# A minibinder at the surface of a TfoX/Sxy protein

The target was a TfoX/Sxy family protein from a Thermoleophilia bacterium, possibly one domain of it: MSPGTGAPEGMRNIGPTTAKWLTEVGIDSPERLRRVGAAEAYRMIKAWRPWDVTLILLWALEGAINDIDWIDVSPERRLELRREVDEVEPD

The starting design was this 90-residue minibinder: SSFLTKEEEMALVKKALKKLAKALKDMGYTVEDIKKASDPNDMLSKAIKEAGVKLPIKERDKAEEMLEEAIKKGGEKAFEKLVEEGKKLQ

Backbone model:
């Protein structure tokens, strides 16, 4: 796995800025993002950049994994993702 | 600051919603551009900075949710209404 070549840039919803942030937290390929999952990737990036991260990132990561636009992530899936993020988020 | 009542916090969230819509419009985004954004978090993060939104993260996230819901349910008309309301703010 090449650290500088496997950025998930090119995935739907993942532009240069988000791809850079994924690479910085060790998620340096589309396969790695699918394995890590949207909720954990979101938490990893948010831990480093809380003011630059919005909920849209969570939908963007999920949509990237499933090759759908961020806005099309279903309400039911969004609820599941929020539970995952909230369960592991420290007080 | 966290000294605000729930009503005061919701009023600030609604104000932020309108400022975000105006900022996105000023940056040149249509509703279709927002829905199809190549880097949607970067888009919204930049709009937050352009709008000068300084809410705590959970309240900011609520404003984003309300913006998204308005766009999904009401399309261009809902977005433009929020933009017009944002123009009337200080």
């Amino acid at each position: 796995m090449s650290p500088g070549t496997g950025a998930p840039e090119g995935m739907r919803n993942i532009g240069p800025t988000t791809a850079k942030w994924l690479t910085e937290v060790g998620i340096d390929s589309p396969e790695r993002l699918r394995r890590v999952g949207a909720a954990e990737a979101y938490r990893m990036i948010k831990a480093w950049r809380p003011w630059d991260v919005t909920l849209i990132l969570l939908w963007a990561l999920e949509g990237a994994i499933n090759d759908i636009d961020w806005i099309d992530v279903s309400p039911e899936r969004r609820l599941e993702l929020r539970r995952e993020v909230d369960e592991v988020e420290p007080d | 600051s966290s000294f605000l009542t729930k009503e005061e916090e919701m009023a600030l969230v609604k104000k932020a919603l309108k400022k975000l819509a105006k900022a996105l419009k000023d940056m040149g985004y249509t509703v279709e551009d927002i829905k199809k954004a190549s880097d949607p978090n970067d888009m919204l993060s930049k709009a937050i900075k352009e709008a000068g939104v300084k809410l705590p993260i959970k309240e900011r996230d609520k404003a984003e949710e309300m913006l998204e819901e308005a766009i999904k349910k009401g399309g261009e008309k809902a977005f433009e209404k929020l933009v017009e309301e944002g123009k009337k703010l200080q």

The site ran from the target's loop at R12 to G15 and the helix after it, across the stretch from W51 to A60, to W70, I71 and the arginines R78 and R82. The binder met it with the end of helix 2, a short loop, and helices 3 and 4.

Every structure and binding outcome here came from computation, and none was measured. At each step, a script edited the parent, meaning the best design so far. Edits always refer to the binder.

## The start of helix 3

We began with P40L, and modeling suggested that the binder lost affinity. Proline had nestled among the target's N13, I56, A60 and W70, whereas leucine reached only I56 and W70. Next door, the binder's N41 gave up its hydrogen bonds to the target's D52 and T54 and turned toward T18 and W21. Proline is compact and suits the first turn of a helix, so it probably both fitted the hollow and positioned its neighbor.

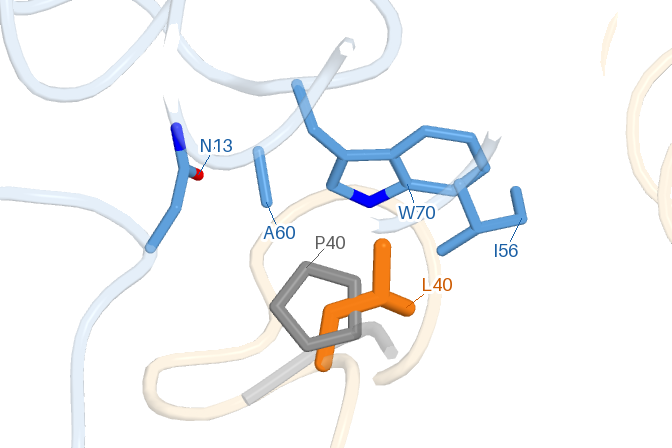
P40L beside the target's N13, I56, A60 and W70, with the old side chain gray, the new one orange and target residues blue. Throughout, dashed lines are the polar contacts of just the one model drawn; only those that persist from model to model count as bonds in the text.

Next came D39T/P40R, and predicted affinity worsened sharply. The variant could not be placed on the target with confidence, so there were no new contacts to read. In the parent, D39 had accepted hydrogen bonds from the target's backbone at G15, T17 and T18, where a helix begins and a negative charge is usually welcome. Losing that charge or crowding the proline's hollow with arginine could each have been responsible.

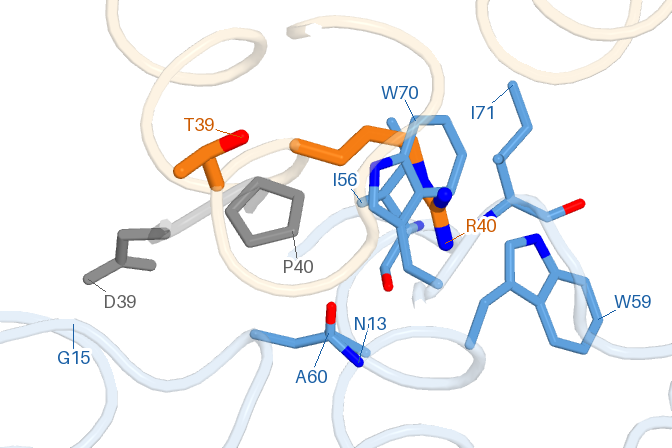
D39T/P40R laid onto the parent's pose, with target residues including N13, G15, I56 and W70.

## Helices 2 and 4

With D61L, the binder was predicted to grip the target less well. Leucine rested against the target's L55, as aspartate had, so the greasier side chain found no new partner. Meanwhile, the binder's R60 lost its hydrogen bond to the backbone of target W51, which may explain the decline.

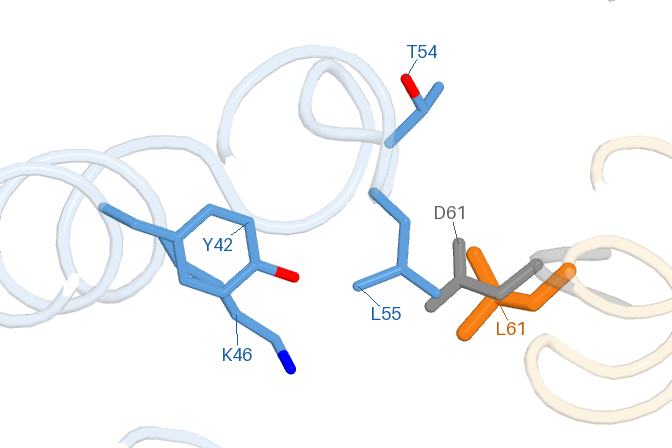
D61L with the target's Y42, K46, T54 and L55.

Following K35F/E64W, the binder was expected to bind about as tightly as the parent. Position 35 kept its backbone hydrogen bond to the target's W70 and still lay against the target's I71. Tryptophan at 64 added target W70 to the existing contact with I56. The aromatic rings were accommodated without a net gain, and the parent stayed.

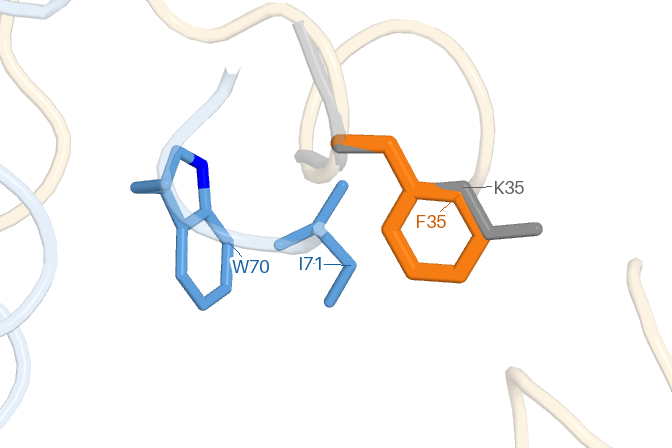
K35F with the target's W70 and I71.

For I57L, the computed outcome was flat. Isoleucine had leaned on the target's W51, and leucine touched P50 as well. This patch seemed to accept either hydrophobic shape, and the edit was not kept.

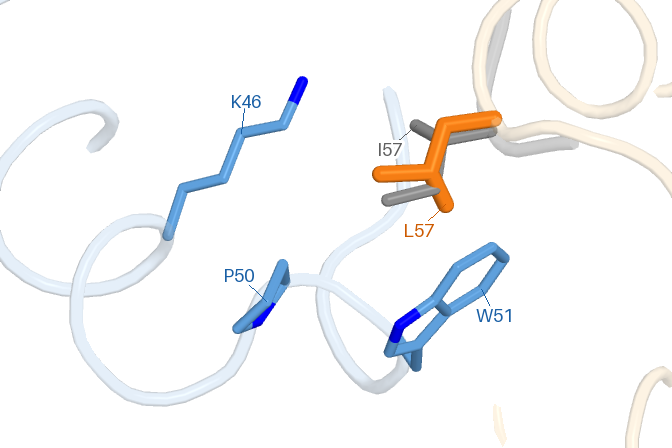
I57L with the target's K46, P50 and W51.

The pair K36Q/P40L was expected to weaken the complex. Glutamine only grazed the target's D69, where lysine had made a salt bridge. Leucine again missed the target's N13 and A60, and the binder's N41 again lost its bonds to D52 and T54. Since P40L had been unfavorable alone, this step could not tell us what the salt bridge was worth.

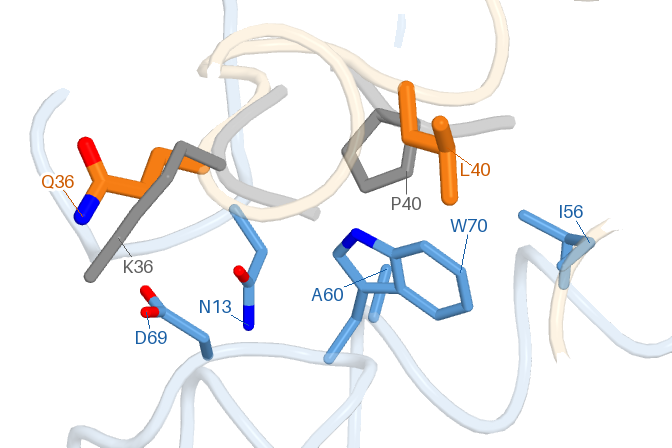
K36Q/P40L with the target's N13, I56, A60, D69 and W70.

Upon I71S, modeling suggested a large loss of affinity. The binder's I71 had only brushed the target's own I71, and serine made no lasting contact. The binder's S45 also lost its hydrogen bond to the backbone of target D52. These changes hardly explained so large a drop; perhaps the isoleucine supported the binder's fold.

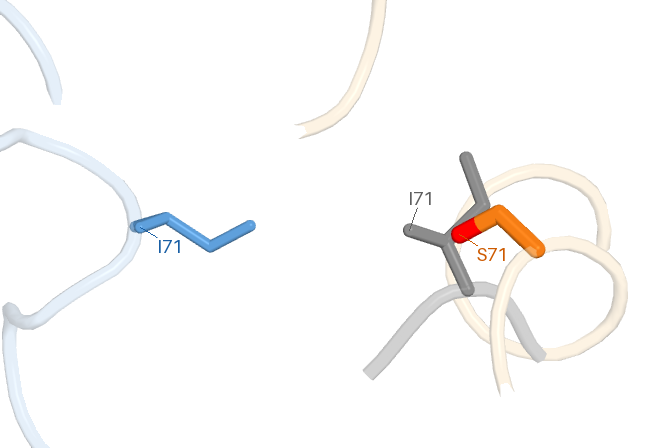
The binder's I71S edit opposite the target's I71.

## The loop and the surrounding helices

We then came to S38T, where predicted affinity was maintained. Both serine and threonine hydrogen-bonded through their backbone to the backbone of the target's I14 and G15. Such bonds need no particular side chain, which probably explains the tolerance. The parent was retained.

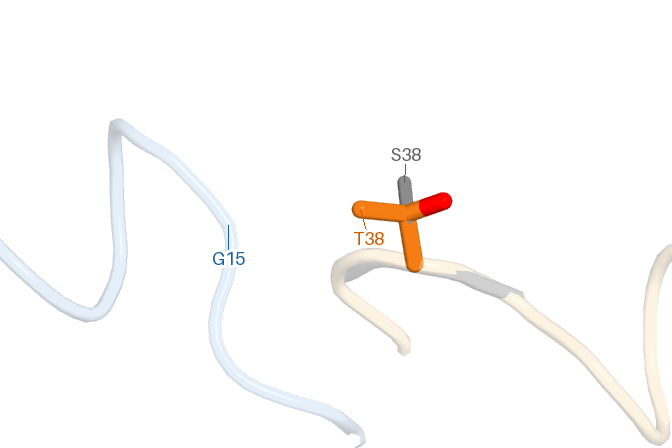
S38T beside the target's G15.

With L44M, the modeled binder gripped the target better. Leucine, in helix 3, had sat against the target's T54 and I56, while methionine sat against I56 alone. The contacts therefore offered no clear explanation, although a flexible, unbranched side chain may have settled more comfortably there. This variant became the parent.

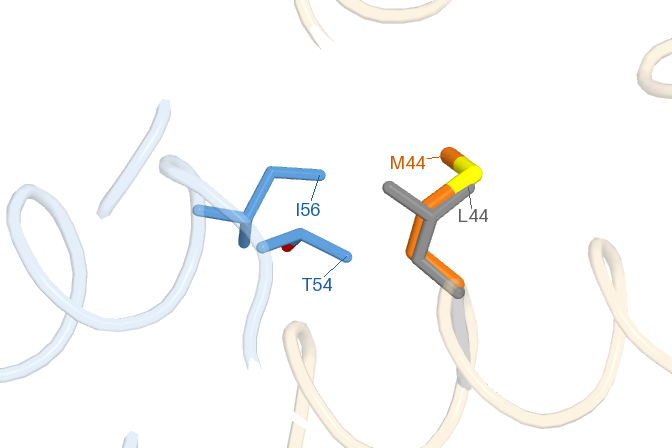
L44M with the target's T54 and I56.

Following D39N/E65D, the binder was predicted to bind far less tightly. Asparagine kept the hydrogen bond to the side chain of target T18 but lost those to the backbone of T17 and T18. The shorter acid at 65 still formed a salt bridge with the target's R82. Elsewhere, the binder's S38 let go of target I14, and its E68 let go of target I71. The neutralized aspartate was the likelier cause, though the edits were not separated.

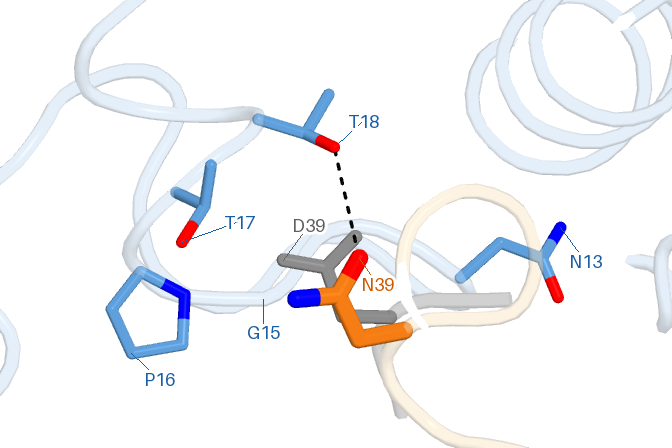
D39N with the target's N13, G15, P16, T17 and T18.

The computed result for S38N was level with the parent. Asparagine preserved the main-chain bonds to the target's I14 and G15, just as threonine had. Again the backbone appeared to do the work, and the edit was set aside.

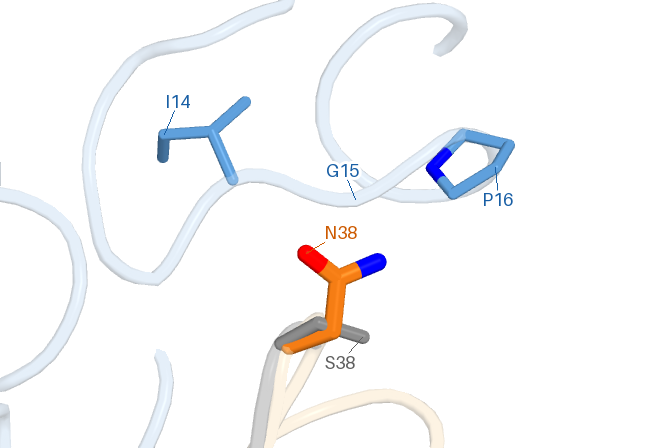
S38N with the target's I14, G15 and P16.

L17A was expected to leave the complex essentially unchanged. This position lay in the binder's helix 1, and neither leucine nor alanine made sustained contact with the target. Trimming it offered no advantage, so the parent stood.

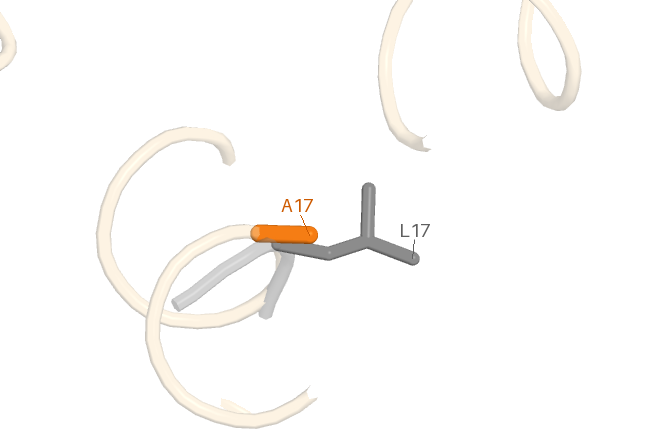
L17A, with no target residue near enough to be drawn.

Modeling suggested that, upon I48V/I57T, the binder lost affinity. The binder's I48 had just reached the target's T54, and the shorter valine fell away from it. Threonine at 57 exchanged light contacts with target P50 and W51 for a glancing one with K46. Both edits removed hydrophobic bulk, which might have loosened the interface edge or the binder's own packing.

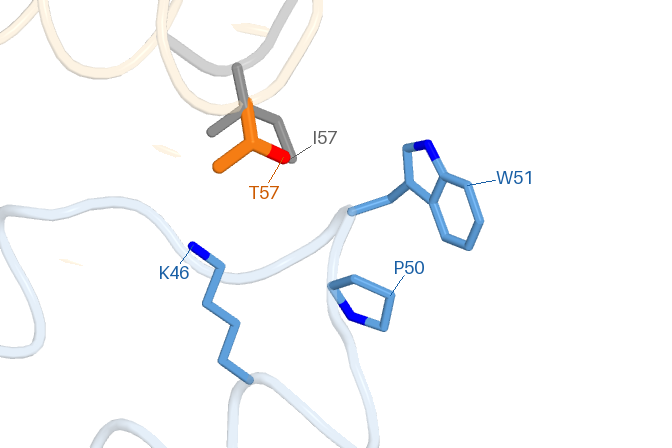
I57T with the target's K46, P50 and W51.

## The faces of helices 3 and 4

The next step was N41E/D61N, and predicted affinity held steady. Glutamate kept the hydrogen bonds to target T54, traded the backbone bond to D52 for one to L57, and touched W21. Asparagine at 61 added a contact with target T54 and a bond to the backbone of L55. Other bonds formed nearby, but the binder's K49 lost its salt bridge to target D52, and its R60 lost the bond to V53. The gains and losses apparently canceled, and neither edit was kept.

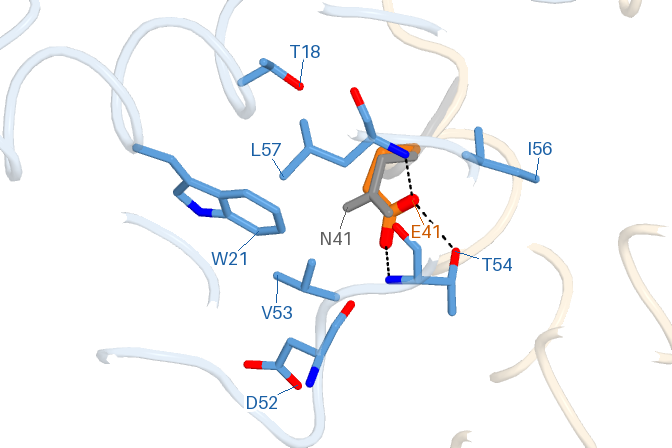
N41E with target residues including W21, D52, T54 and L57.

With M44L/E68A, the binder was modeled to grip about as well as the parent. Leucine restored the earlier contact with target T54. Alanine at 68 gave up the target's I71 and the salt bridge to R78, but stayed against W70 and reached W59. The target's R82 switched partners from the binder's E65 to D61. Because methionine had earlier outperformed leucine, a benefit from alanine may have been masked. The parent kept M44 and E68.

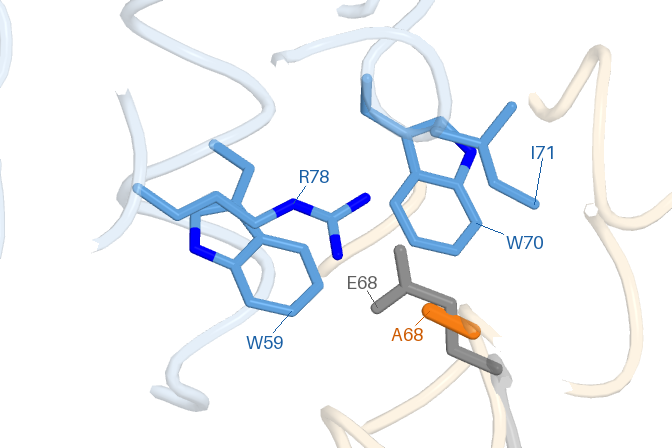
E68A, from the M44L/E68A pair, with the target's W59, W70, I71 and R78.

Following S38N/E68A, the binder was expected to bind more tightly. Asparagine retained the backbone bond to target G15, though not to I14. Alanine again lay against the target's W59 and W70, and the binder's I34 and I48 gained contacts with target W70 and T54, respectively. S38N alone had been neutral, which pointed to E68A as helpful, at least in this combination. A small nonpolar side chain plausibly let helix 4 sit more snugly against the tryptophans. Both edits passed into the new parent.

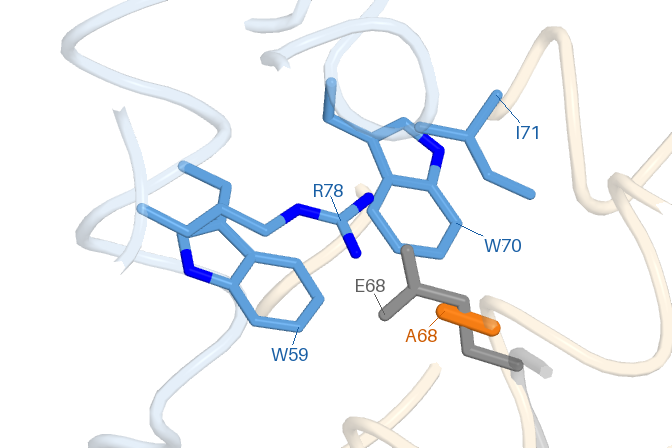
E68A, from the S38N/E68A pair, with the target's W59, W70, I71 and R78.

For N41F/D42F, the computed outcome was negative for binding. Phenylalanine at 41 touched the target's W21, V53 and L57, but could not make asparagine's hydrogen bonds to D52 and T54. Position 42 stayed against target T17, while the binder's P40 and M44 lost contact with target I56 and T54, respectively. Since the variant with glutamate at 41 had held its ground, the missing polar group was a reasonable suspect, though D42F could have contributed.

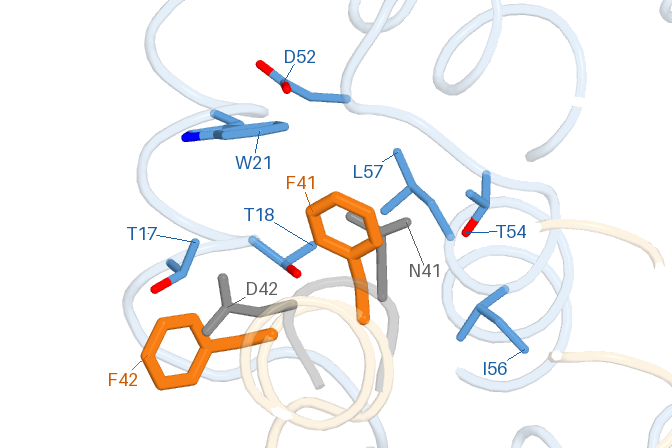
N41F/D42F with target residues including T17, W21, D52, T54 and L57.

P40Q was expected to weaken the complex greatly. Glutamine hydrogen-bonded to the target's W70 and touched A60, but abandoned N13 and I56, and the binder's D42 came away from target T17. As with leucine, a longer side chain seemed a poor substitute for the proline ring, even with a new hydrogen bond. The edit was discarded.

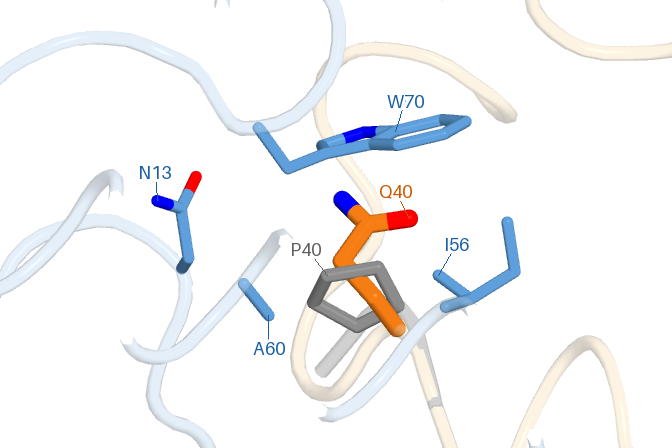
P40Q with the target's N13, I56, A60 and W70.

## The resulting complex

The best design overall carried S38N, L44M and E68A: SSFLTKEEEMALVKKALKKLAKALKDMGYTVEDIKKANDPNDMMSKAIKEAGVKLPIKERDKAEEMLAEAIKKGGEKAFEKLVEEGKKLQ

It was predicted to bind far better than the starting design, and its interface was modeled with confidence.

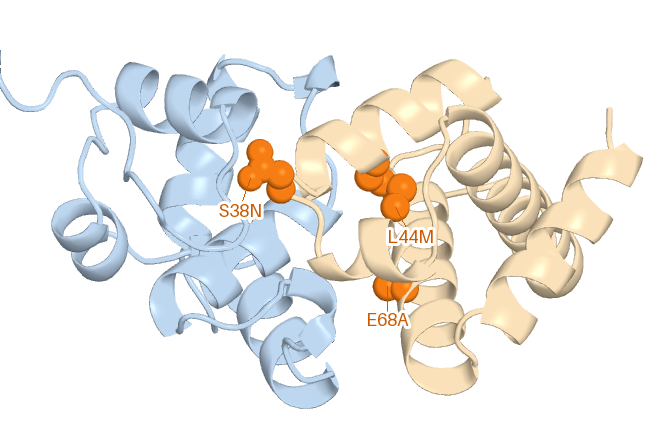
The whole final complex, with the target pale blue, the binder pale orange and side chains that differ from the start as orange spheres.

## What this target wants

The predictions favored a compact anchor where the binder's loop entered helix 3. That meant aspartate at 39 facing the target's T17 and T18, proline at 40 against N13, I56 and W70, and a side chain at 41 able to hydrogen-bond with T54. Every variant that replaced P40 fared worse, as did those replacing D39, although D39 was never changed alone. Position 38 worked through its backbone and accepted serine, threonine or asparagine.

Around that anchor, the models preferred methionine at 44 against the target's I56, and alanine at 68 against W59 and W70, the latter in the company of N38. They also favored keeping hydrophobic bulk at the binder's 71, and probably at 48 or 57. Salt bridges from the binder's K36, E65 and E69 to the target's D69, R82 and R78 lined the final interface, but their individual value was not established.

The changes to avoid, by these predictions, were longer side chains at 40, loss of the charge at 39, serine at 71, leucine at 61 and paired phenylalanines at 41 and 42. Added aromatic bulk brought no predicted gain where it was tried; this surface seemed to reward a close fit that preserved the hydrogen bonds to its backbone.